Engineer: The target is an MPN domain-containing protein from Alphaproteobacteria, possibly a single domain of it: MIQHDPKEISERGASGFSETEIATLDAARTILRRHARSTVALQSWAMLTDYLALNAVHERVEVFRVLLLDRKNRLIRDRVMTRGSIDHVPVYVSEVLRSALVLDASALILCHNHPSGDPQPSQTDIDLTRKIVEACKVMEIVVHDHIIVGFGREKNAFSMRAAGMMSD

Our starting minibinder has 85 residues: SETEEFKADLEELLPRVRKIIANLSKSDSELAKQKKALFEAMEENIIKIIEGLEAGPDGRGEVQKHKNKLLNVLDELEELHRATQ

Predicted complex (target, then binder):
């Protein structure tokens, strides 16, 4: 019979999640890790725009995402960094870097939507982008672009790289 | 094949998720409702991945889309777990 430390039992029993729920989350994570190899390639503008068309251009709230890429620009992960608050949920550069380092990404693409439908970047968007690019450069991670999406996607997306806004 | 192995793993997982949803449906607590919504999102994305895998090469975009959504749902459930400790 396995004897549980009362502190360990208390911590597990106090969580509000059952052992079955936790084990199922762990199993799901393990399955996804086992099958992590991506077949989605984001190696051209056309491939990127097709991907973004499939992935949530109609959000009513601002969502800032980081597309984490390997050396062949295959998608490792599309990670939501902030959601549901336009003005009050900051994007932390350190969390973007941590995600990239933990997942062994060689490159990033930054993406977010403007619920207003206007894809023009704010000065805050520009400053954040440049901070991320500078931090990633030290770690030898390439930031390919920051894409801002409004409504009417093909006519209403803004590429910060094409506008010369990624660095000084 | 890797595709067949991934599908088999998900098909084994899916009944476990469904059982959790059924159990959570028996409670009216706010935590049970929050968990239920997230486990339902988990179920939906698992089903969509399986469907994408069955579609072969044409389904690859959908498989990746729903893998990413599932990972984000797992992050939300794990954050909720930490918040309830």
């Amino acid at each position: 019979m396995i004897q549980h430390d009362p502190k360990e039992i208390s911590e597990r029993g106090a969580s509000g999640f059952s052992e079955t729920e936790i084990a199922t989350l762990d199993a799901a994570r393990t399955i996804l890790r086992r099958h992590a190899r991506s077949t989605v390639a984001l190696q051209s503008w056309a491939m990127l725009t097709d991907y973004l068309a499939l992935n949530a251009v109609h959000e009513r709230v601002e969502v800032f995402r980081v597309l984490l890429l390997d050396r062949k620009n295959r998608l490792i992960r599309d990670r939501v960094m902030t959601r549901g608050s336009i003005d009050h949920v900051p994007v932390y550069v350190s969390e973007v870097l941590r995600s990239a380092l933990v997942l062994d990404a060689s490159a990033l693409i930054l993406c977010h939507n403007h619920p207003s439908g206007d894809p023009q970047p704010s000065q805050t968007d520009i400053d954040l982008t440049r901070k991320i690019v500078e931090a990633c450069k030290v770690m030898e991670i390439v930031v390919h672009d920051h894409i801002i999406v409004g409504f009417g996607r093909e006519k209403n997306a803004f590429s910060m790289r094409a506008a010369g806004m990624m660095s000084d | 094949s890797e595709t067949e192995e991934f599908k088999a793993d998900l098909e084994e997982l899916l009944p476990r998720v469904r059982k959790i949803i059924a159990n959570l449906s028996k409670s009216d607590s706010e935590l049970a409702k929050q968990k239920k919504a997230l486990f339902e999102a988990m179920e939906e994305n698992i089903i969509k991945i399986i469907e994408g895998l069955e579609a072969g090469p044409d389904g690859r975009g959908e498989v990746q889309k729903h893998k990413n959504k599932l990972l984000n749902v797992l992050d939300e459930l794990e954050e909720l777990h930490r918040a309830t400790q």

Where does it sit?

Analyst: Along a target helix bearing L25, R29 and L32, extending onto nearby loops, another helix and a strand bearing R77. Structures and outcomes alike are computed predictions, not measurements. I use letter codes for target residues and position numbers for the binder.

Engineer: Do F to L at position 6, L to H at 13 and L to F at 71 reduce affinity?

Analyst: No, predicted affinity seems steady, so the start remains our baseline. Histidine gains a hydrogen bond to the T24 backbone, while the smaller leucine loses I31 and L32, perhaps an even trade.

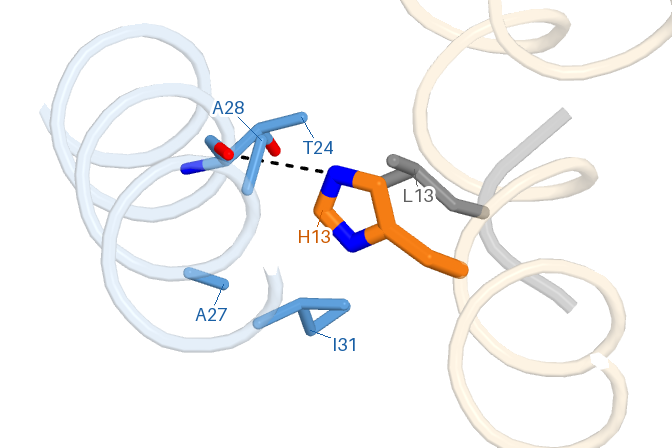
L to H at position 13 near T24 and I31, with the old side chain gray, the new orange and target residues blue. Here and below, any dashes link polar atoms that lie close in one sampled model; a bond that most other predictions lack is treated as absent in the text.

Engineer: Is the binder less sticky with F to Y at position 6, I to F at 20, K to H at 65 and E to Q at 78?

Analyst: No, it is modelled as equally sticky, and the baseline stays. Positions 6 and 20 keep their partners. Histidine hydrogen-bonds to N55 instead of L54, and neutral glutamine gives up a salt bridge to R29.

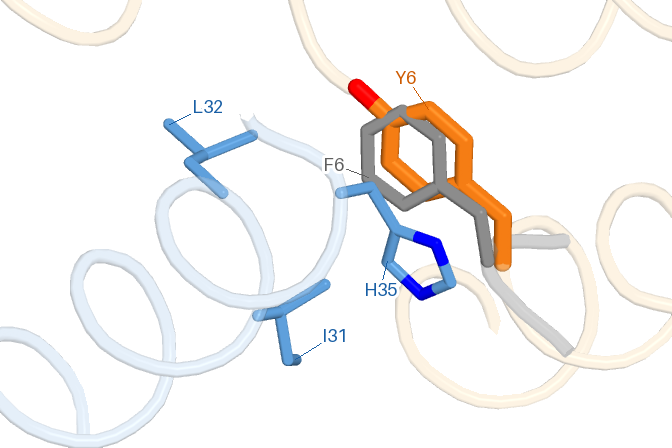
F to Y at position 6, beside I31, L32 and H35.

Engineer: What verdict would you give L to I at position 31?

Analyst: Neutral; predicted binding is flat, so leucine stays. It rests against G16, whereas isoleucine only grazes S15, suggesting this loop contact matters little.

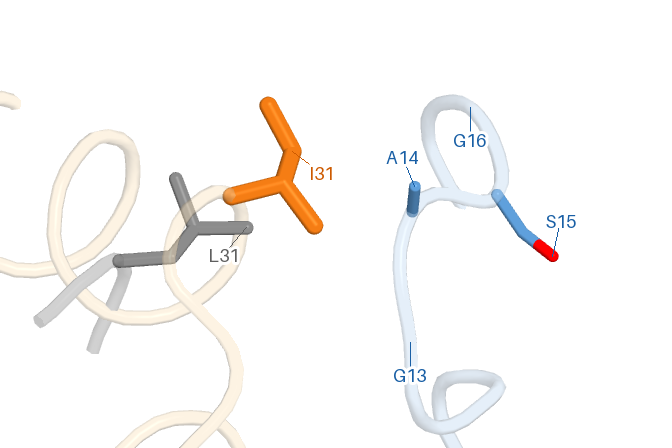
L to I at position 31, near S15 and G16.

Engineer: Does K to W at position 65 reduce affinity?

Analyst: No, computed affinity holds level, and lysine stays. Tryptophan's broad ring adds Y51 to the existing L54 and N55 contacts, without evident benefit.

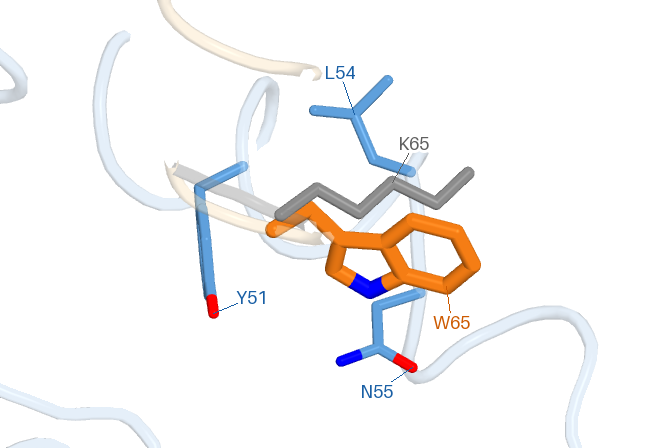
K to W at position 65, with Y51, L54 and N55.

Engineer: Does stickiness fall with L to M at position 10, L to N at 13, L to A at 71 and Q to L at 85?

Analyst: No, it is predicted to hold, leaving the baseline unchanged. Methionine settles against I31, while asparagine loses A28 and the short alanine loses L32. Position 85 still touches S15.

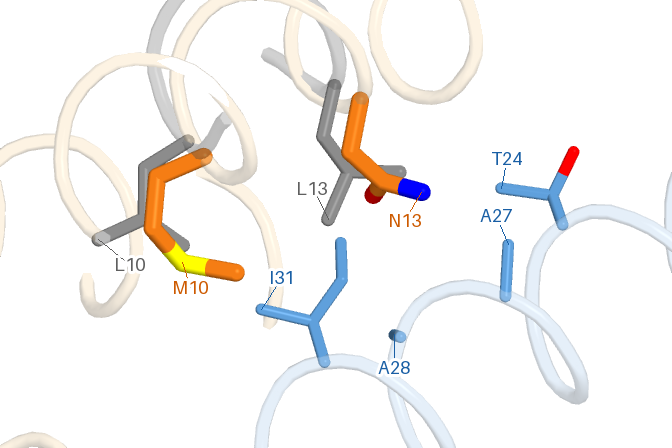
L to N at position 13 and L to M at 10, near A28 and I31.

Engineer: Your verdict on F to H at position 6, L to Y at 70 and D to Y at 75?

Analyst: Neutral; modelled binding is flat, and none is kept. Position 6 loses I31 and L32, and position 75 its salt bridges to R29 and R77. New hydrogen bonds, including one from position 70 to the A28 backbone, may compensate.

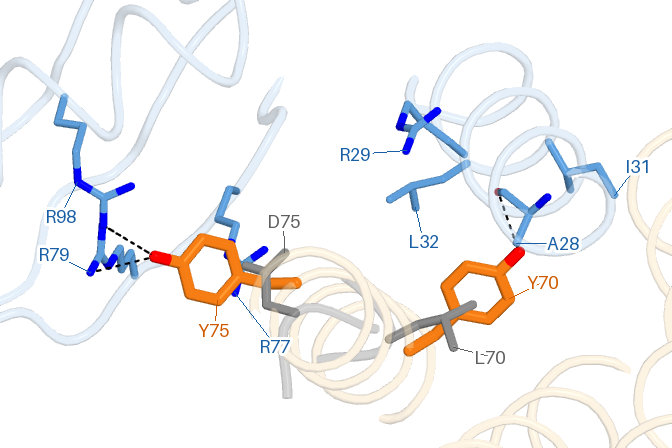
D to Y at position 75 and L to Y at 70, with A28, R29, L32 and R77.

Engineer: Do Q to A at position 64, N to F at 68 and L to E at 71 reduce affinity?

Analyst: No, predicted affinity increases, and this variant becomes the baseline. Positions 64 and 68 give up hydrogen bonds, but phenylalanine spreads across L75, R77 and D78. Glutamate preserves leucine's L32 contact while pairing its negative charge with R29 and R77. Either gain could contribute.

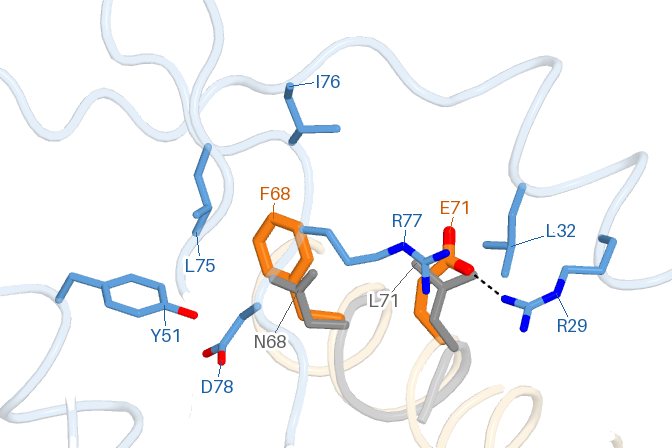
N to F at position 68 and L to E at 71, with R29, L32, L75 and R77.

Engineer: Is it less sticky with K to R at position 69, N to D at 72 and H to Y at 81?

Analyst: Yes, less sticky in the prediction, so the baseline holds. Aspartate exchanges hydrogen bonds to the D78 and V80 backbones for an R77 salt bridge. Position 81 keeps its partners and 69 still has no stable one, leaving the cause unclear.

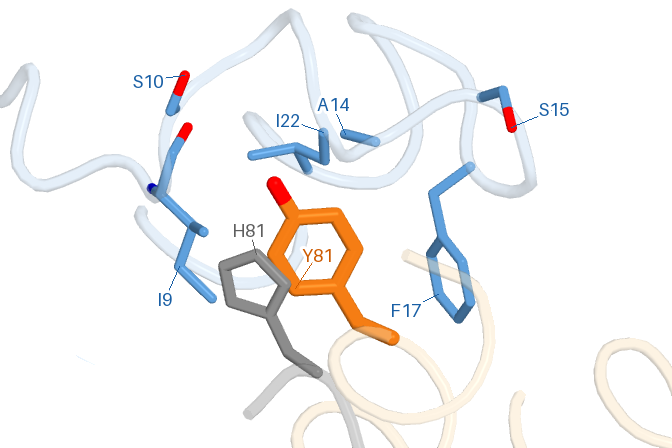
H to Y at position 81, beside F17 and I22.

Engineer: How would you judge E to K at position 2, E to M at 71, L to V at 77 and E to L at 78?

Analyst: Unfavourable; predicted binding goes down, and all are dropped. Contacts at positions 2 and 77 change little, but 71 and 78 lose their salt bridges, and 75 loses its bridge to R29. Nonpolar replacements probably leave the target's arginines short of countercharge.

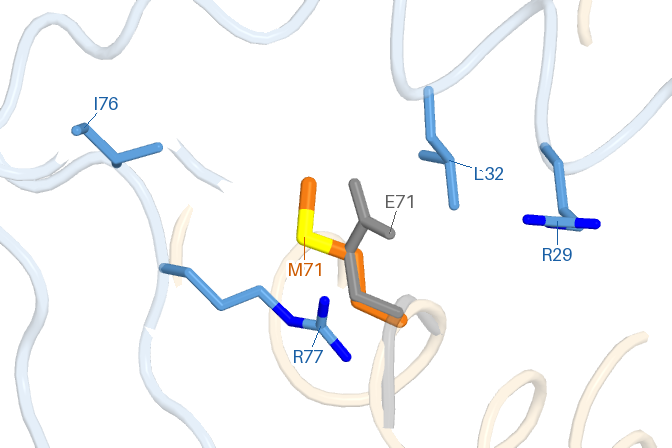
E to M at position 71, among R29, L32 and R77.

Engineer: Do E to Q at position 5, L to Y at 10 and L to V at 13 reduce affinity?

Analyst: Yes, computed affinity decreases, so the baseline stands. Tyrosine hydrogen-bonds to H35, but position 9 loses its own bond there, and valine loses leucine's close fit against A28 and I31. The binder's first helix may sit less snugly.

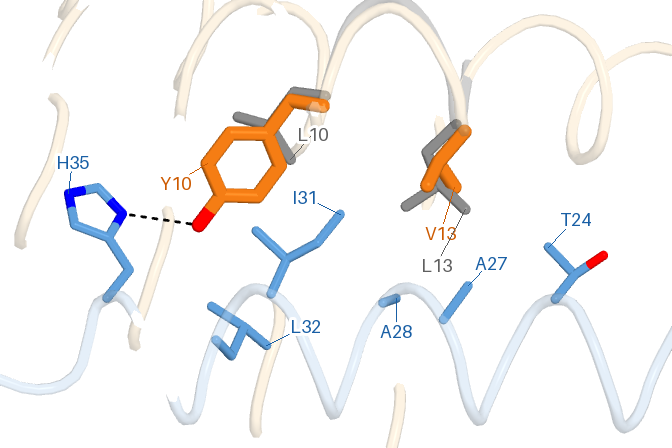
L to V at position 13 and L to Y at 10, with A28, I31 and H35.

Engineer: Is it less sticky with F to Y at position 6, G to L at 61, N to D at 72 and L to T at 77?

Analyst: No, it is predicted to be stickier, and all four enter the baseline. Leucine reaches V40, D50 and Y51, where glycine had no lasting contact. Tyrosine adds S38, aspartate pairs with R77, and threonine keeps F17 and L25, though position 71 loses its R29 bridge. Leucine's added surface is a plausible contributor, but its effect is not isolated.

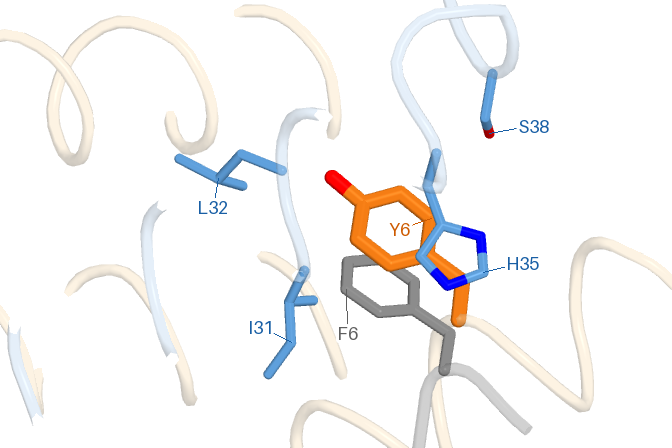
F to Y at position 6, with I31, H35 and S38.

Engineer: What is your verdict on E to S at position 71?

Analyst: Strongly unfavourable; predicted binding falls sharply, so glutamate stays. Serine hydrogen-bonds to R29 but loses the L32 contact and R77 salt bridge. Reach and charge both appear valuable here, although an earlier variant tolerated alanine in place of leucine, so context probably matters.

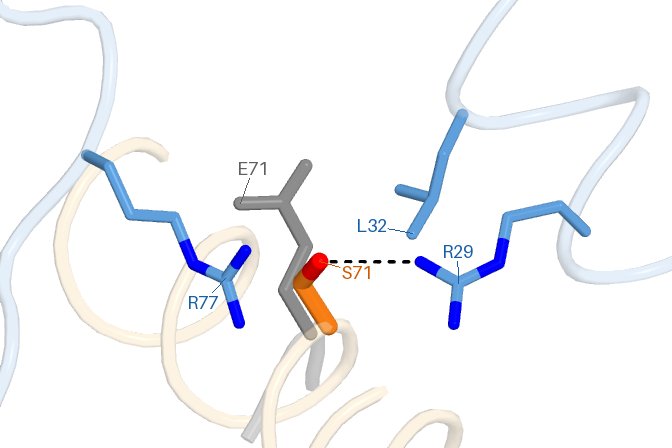
E to S at position 71, with R29, L32 and R77.

Engineer: Do R to M at position 16, A to L at 64 and F to Q at 68 reduce affinity?

Analyst: Yes, modelled affinity decreases, and none is retained. Methionine meets T24, and leucine reaches Y51 while position 61 loses it, suggesting competition for space. Glutamine remains on the strand but offers less nonpolar surface than phenylalanine.

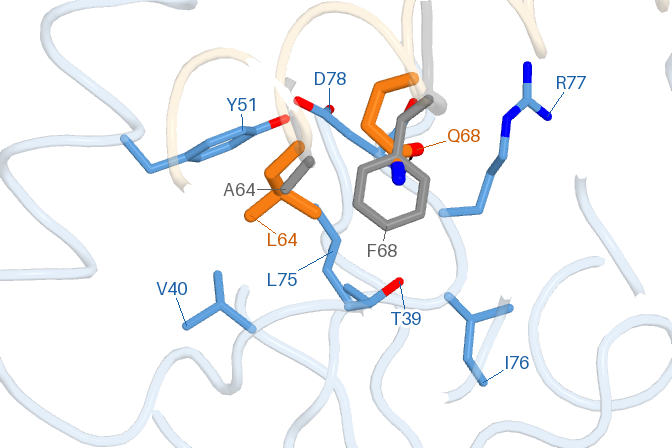
F to Q at position 68 and A to L at 64, near V40, Y51, L75 and D78.

Engineer: With R to Q at position 60, does the binder become less sticky?

Analyst: Yes, it is expected to, so arginine stays. Its long side chain lies against V40, which glutamine scarcely reaches. That small difference may not be the whole explanation.

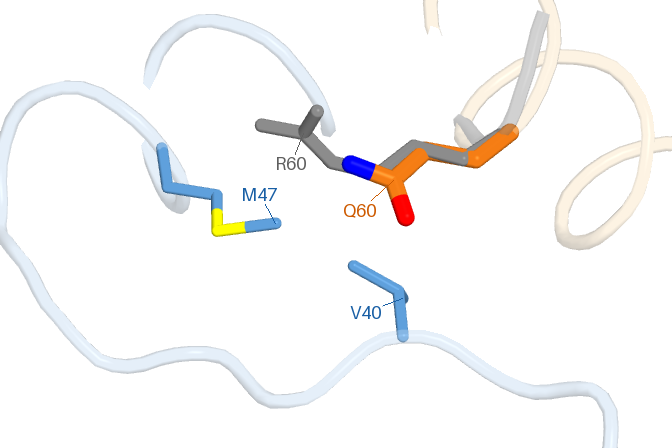
R to Q at position 60, near V40 and M47.

Engineer: What verdict would you give K to Y at position 65?

Analyst: Favourable; predicted binding goes up, and tyrosine joins the baseline. It adds Y51 while keeping L54 and N55, although lysine's hydrogen bond and position 60's V40 contact disappear. Tryptophan touched the same three residues without benefit, so ring size or the changed surroundings may matter.

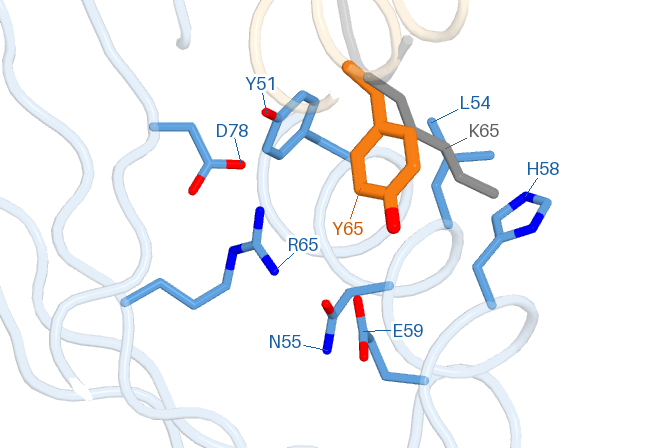
K to Y at position 65, beside Y51, L54 and N55.

Engineer: Do R to E at position 16, L to M at 24 and L to F at 53 reduce affinity?

Analyst: Yes, predicted affinity decreases, and the baseline stays. These positions at most brush the target, before or after. Contacts elsewhere with H35, G16 and L25 are lost, so the effect may be indirect.

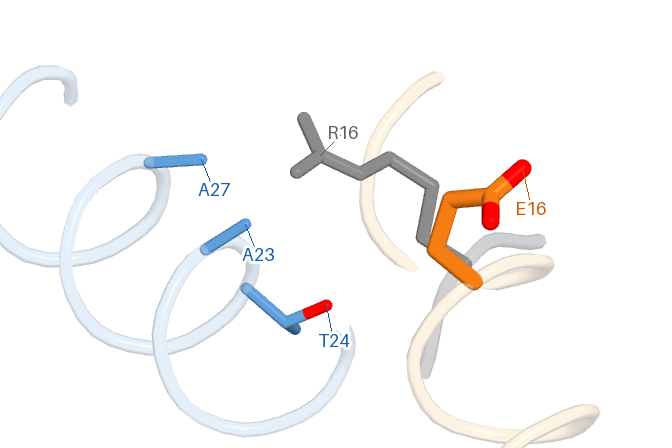
R to E at position 16, near A23, T24 and A27.

Engineer: Which design comes out best?

Analyst: The one with tyrosine at positions 6 and 65, leucine at 61, alanine at 64, phenylalanine at 68, glutamate at 71, aspartate at 72 and threonine at 77. It is predicted to bind far better than the start, with a confidently modelled interface: SETEEYKADLEELLPRVRKIIANLSKSDSELAKQKKALFEAMEENIIKIIEGLEAGPDGRLEVAYHKFKLEDVLDETEELHRATQ

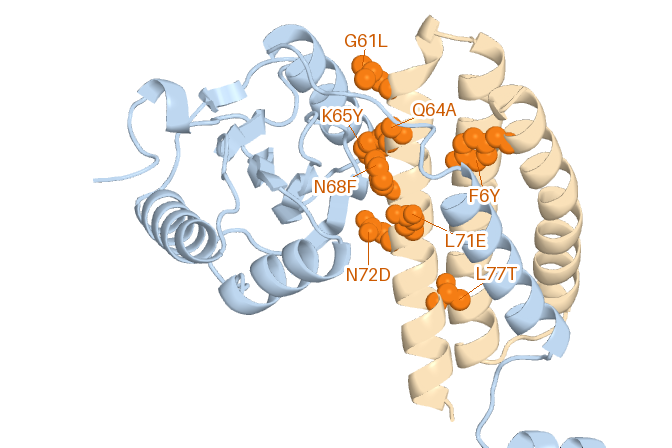
The final complex, with the target pale blue, the binder pale orange and side chains that differ from the start as orange spheres.

Engineer: What does this target want from a binder?

Analyst: The predictions favour acidic side chains at positions 71, 72, 75 and 78 of the third helix, facing R29 and R77, with the clearest evidence for glutamate at 71. Beside them, they favour tyrosine at 65 against Y51 and arginine over glutamine at 60. Leucine at 61 and phenylalanine at 68 add nonpolar cover, though their support comes from combined substitutions. On the first helix, the best design keeps an aromatic at 6 and leucines at 10 and 13 around I31.

They argue against serine at 71, or making 71 and 78 nonpolar together. Extra bulk at 10 or 64 also deserves caution, since each gained contacts within a variant predicted to bind worse.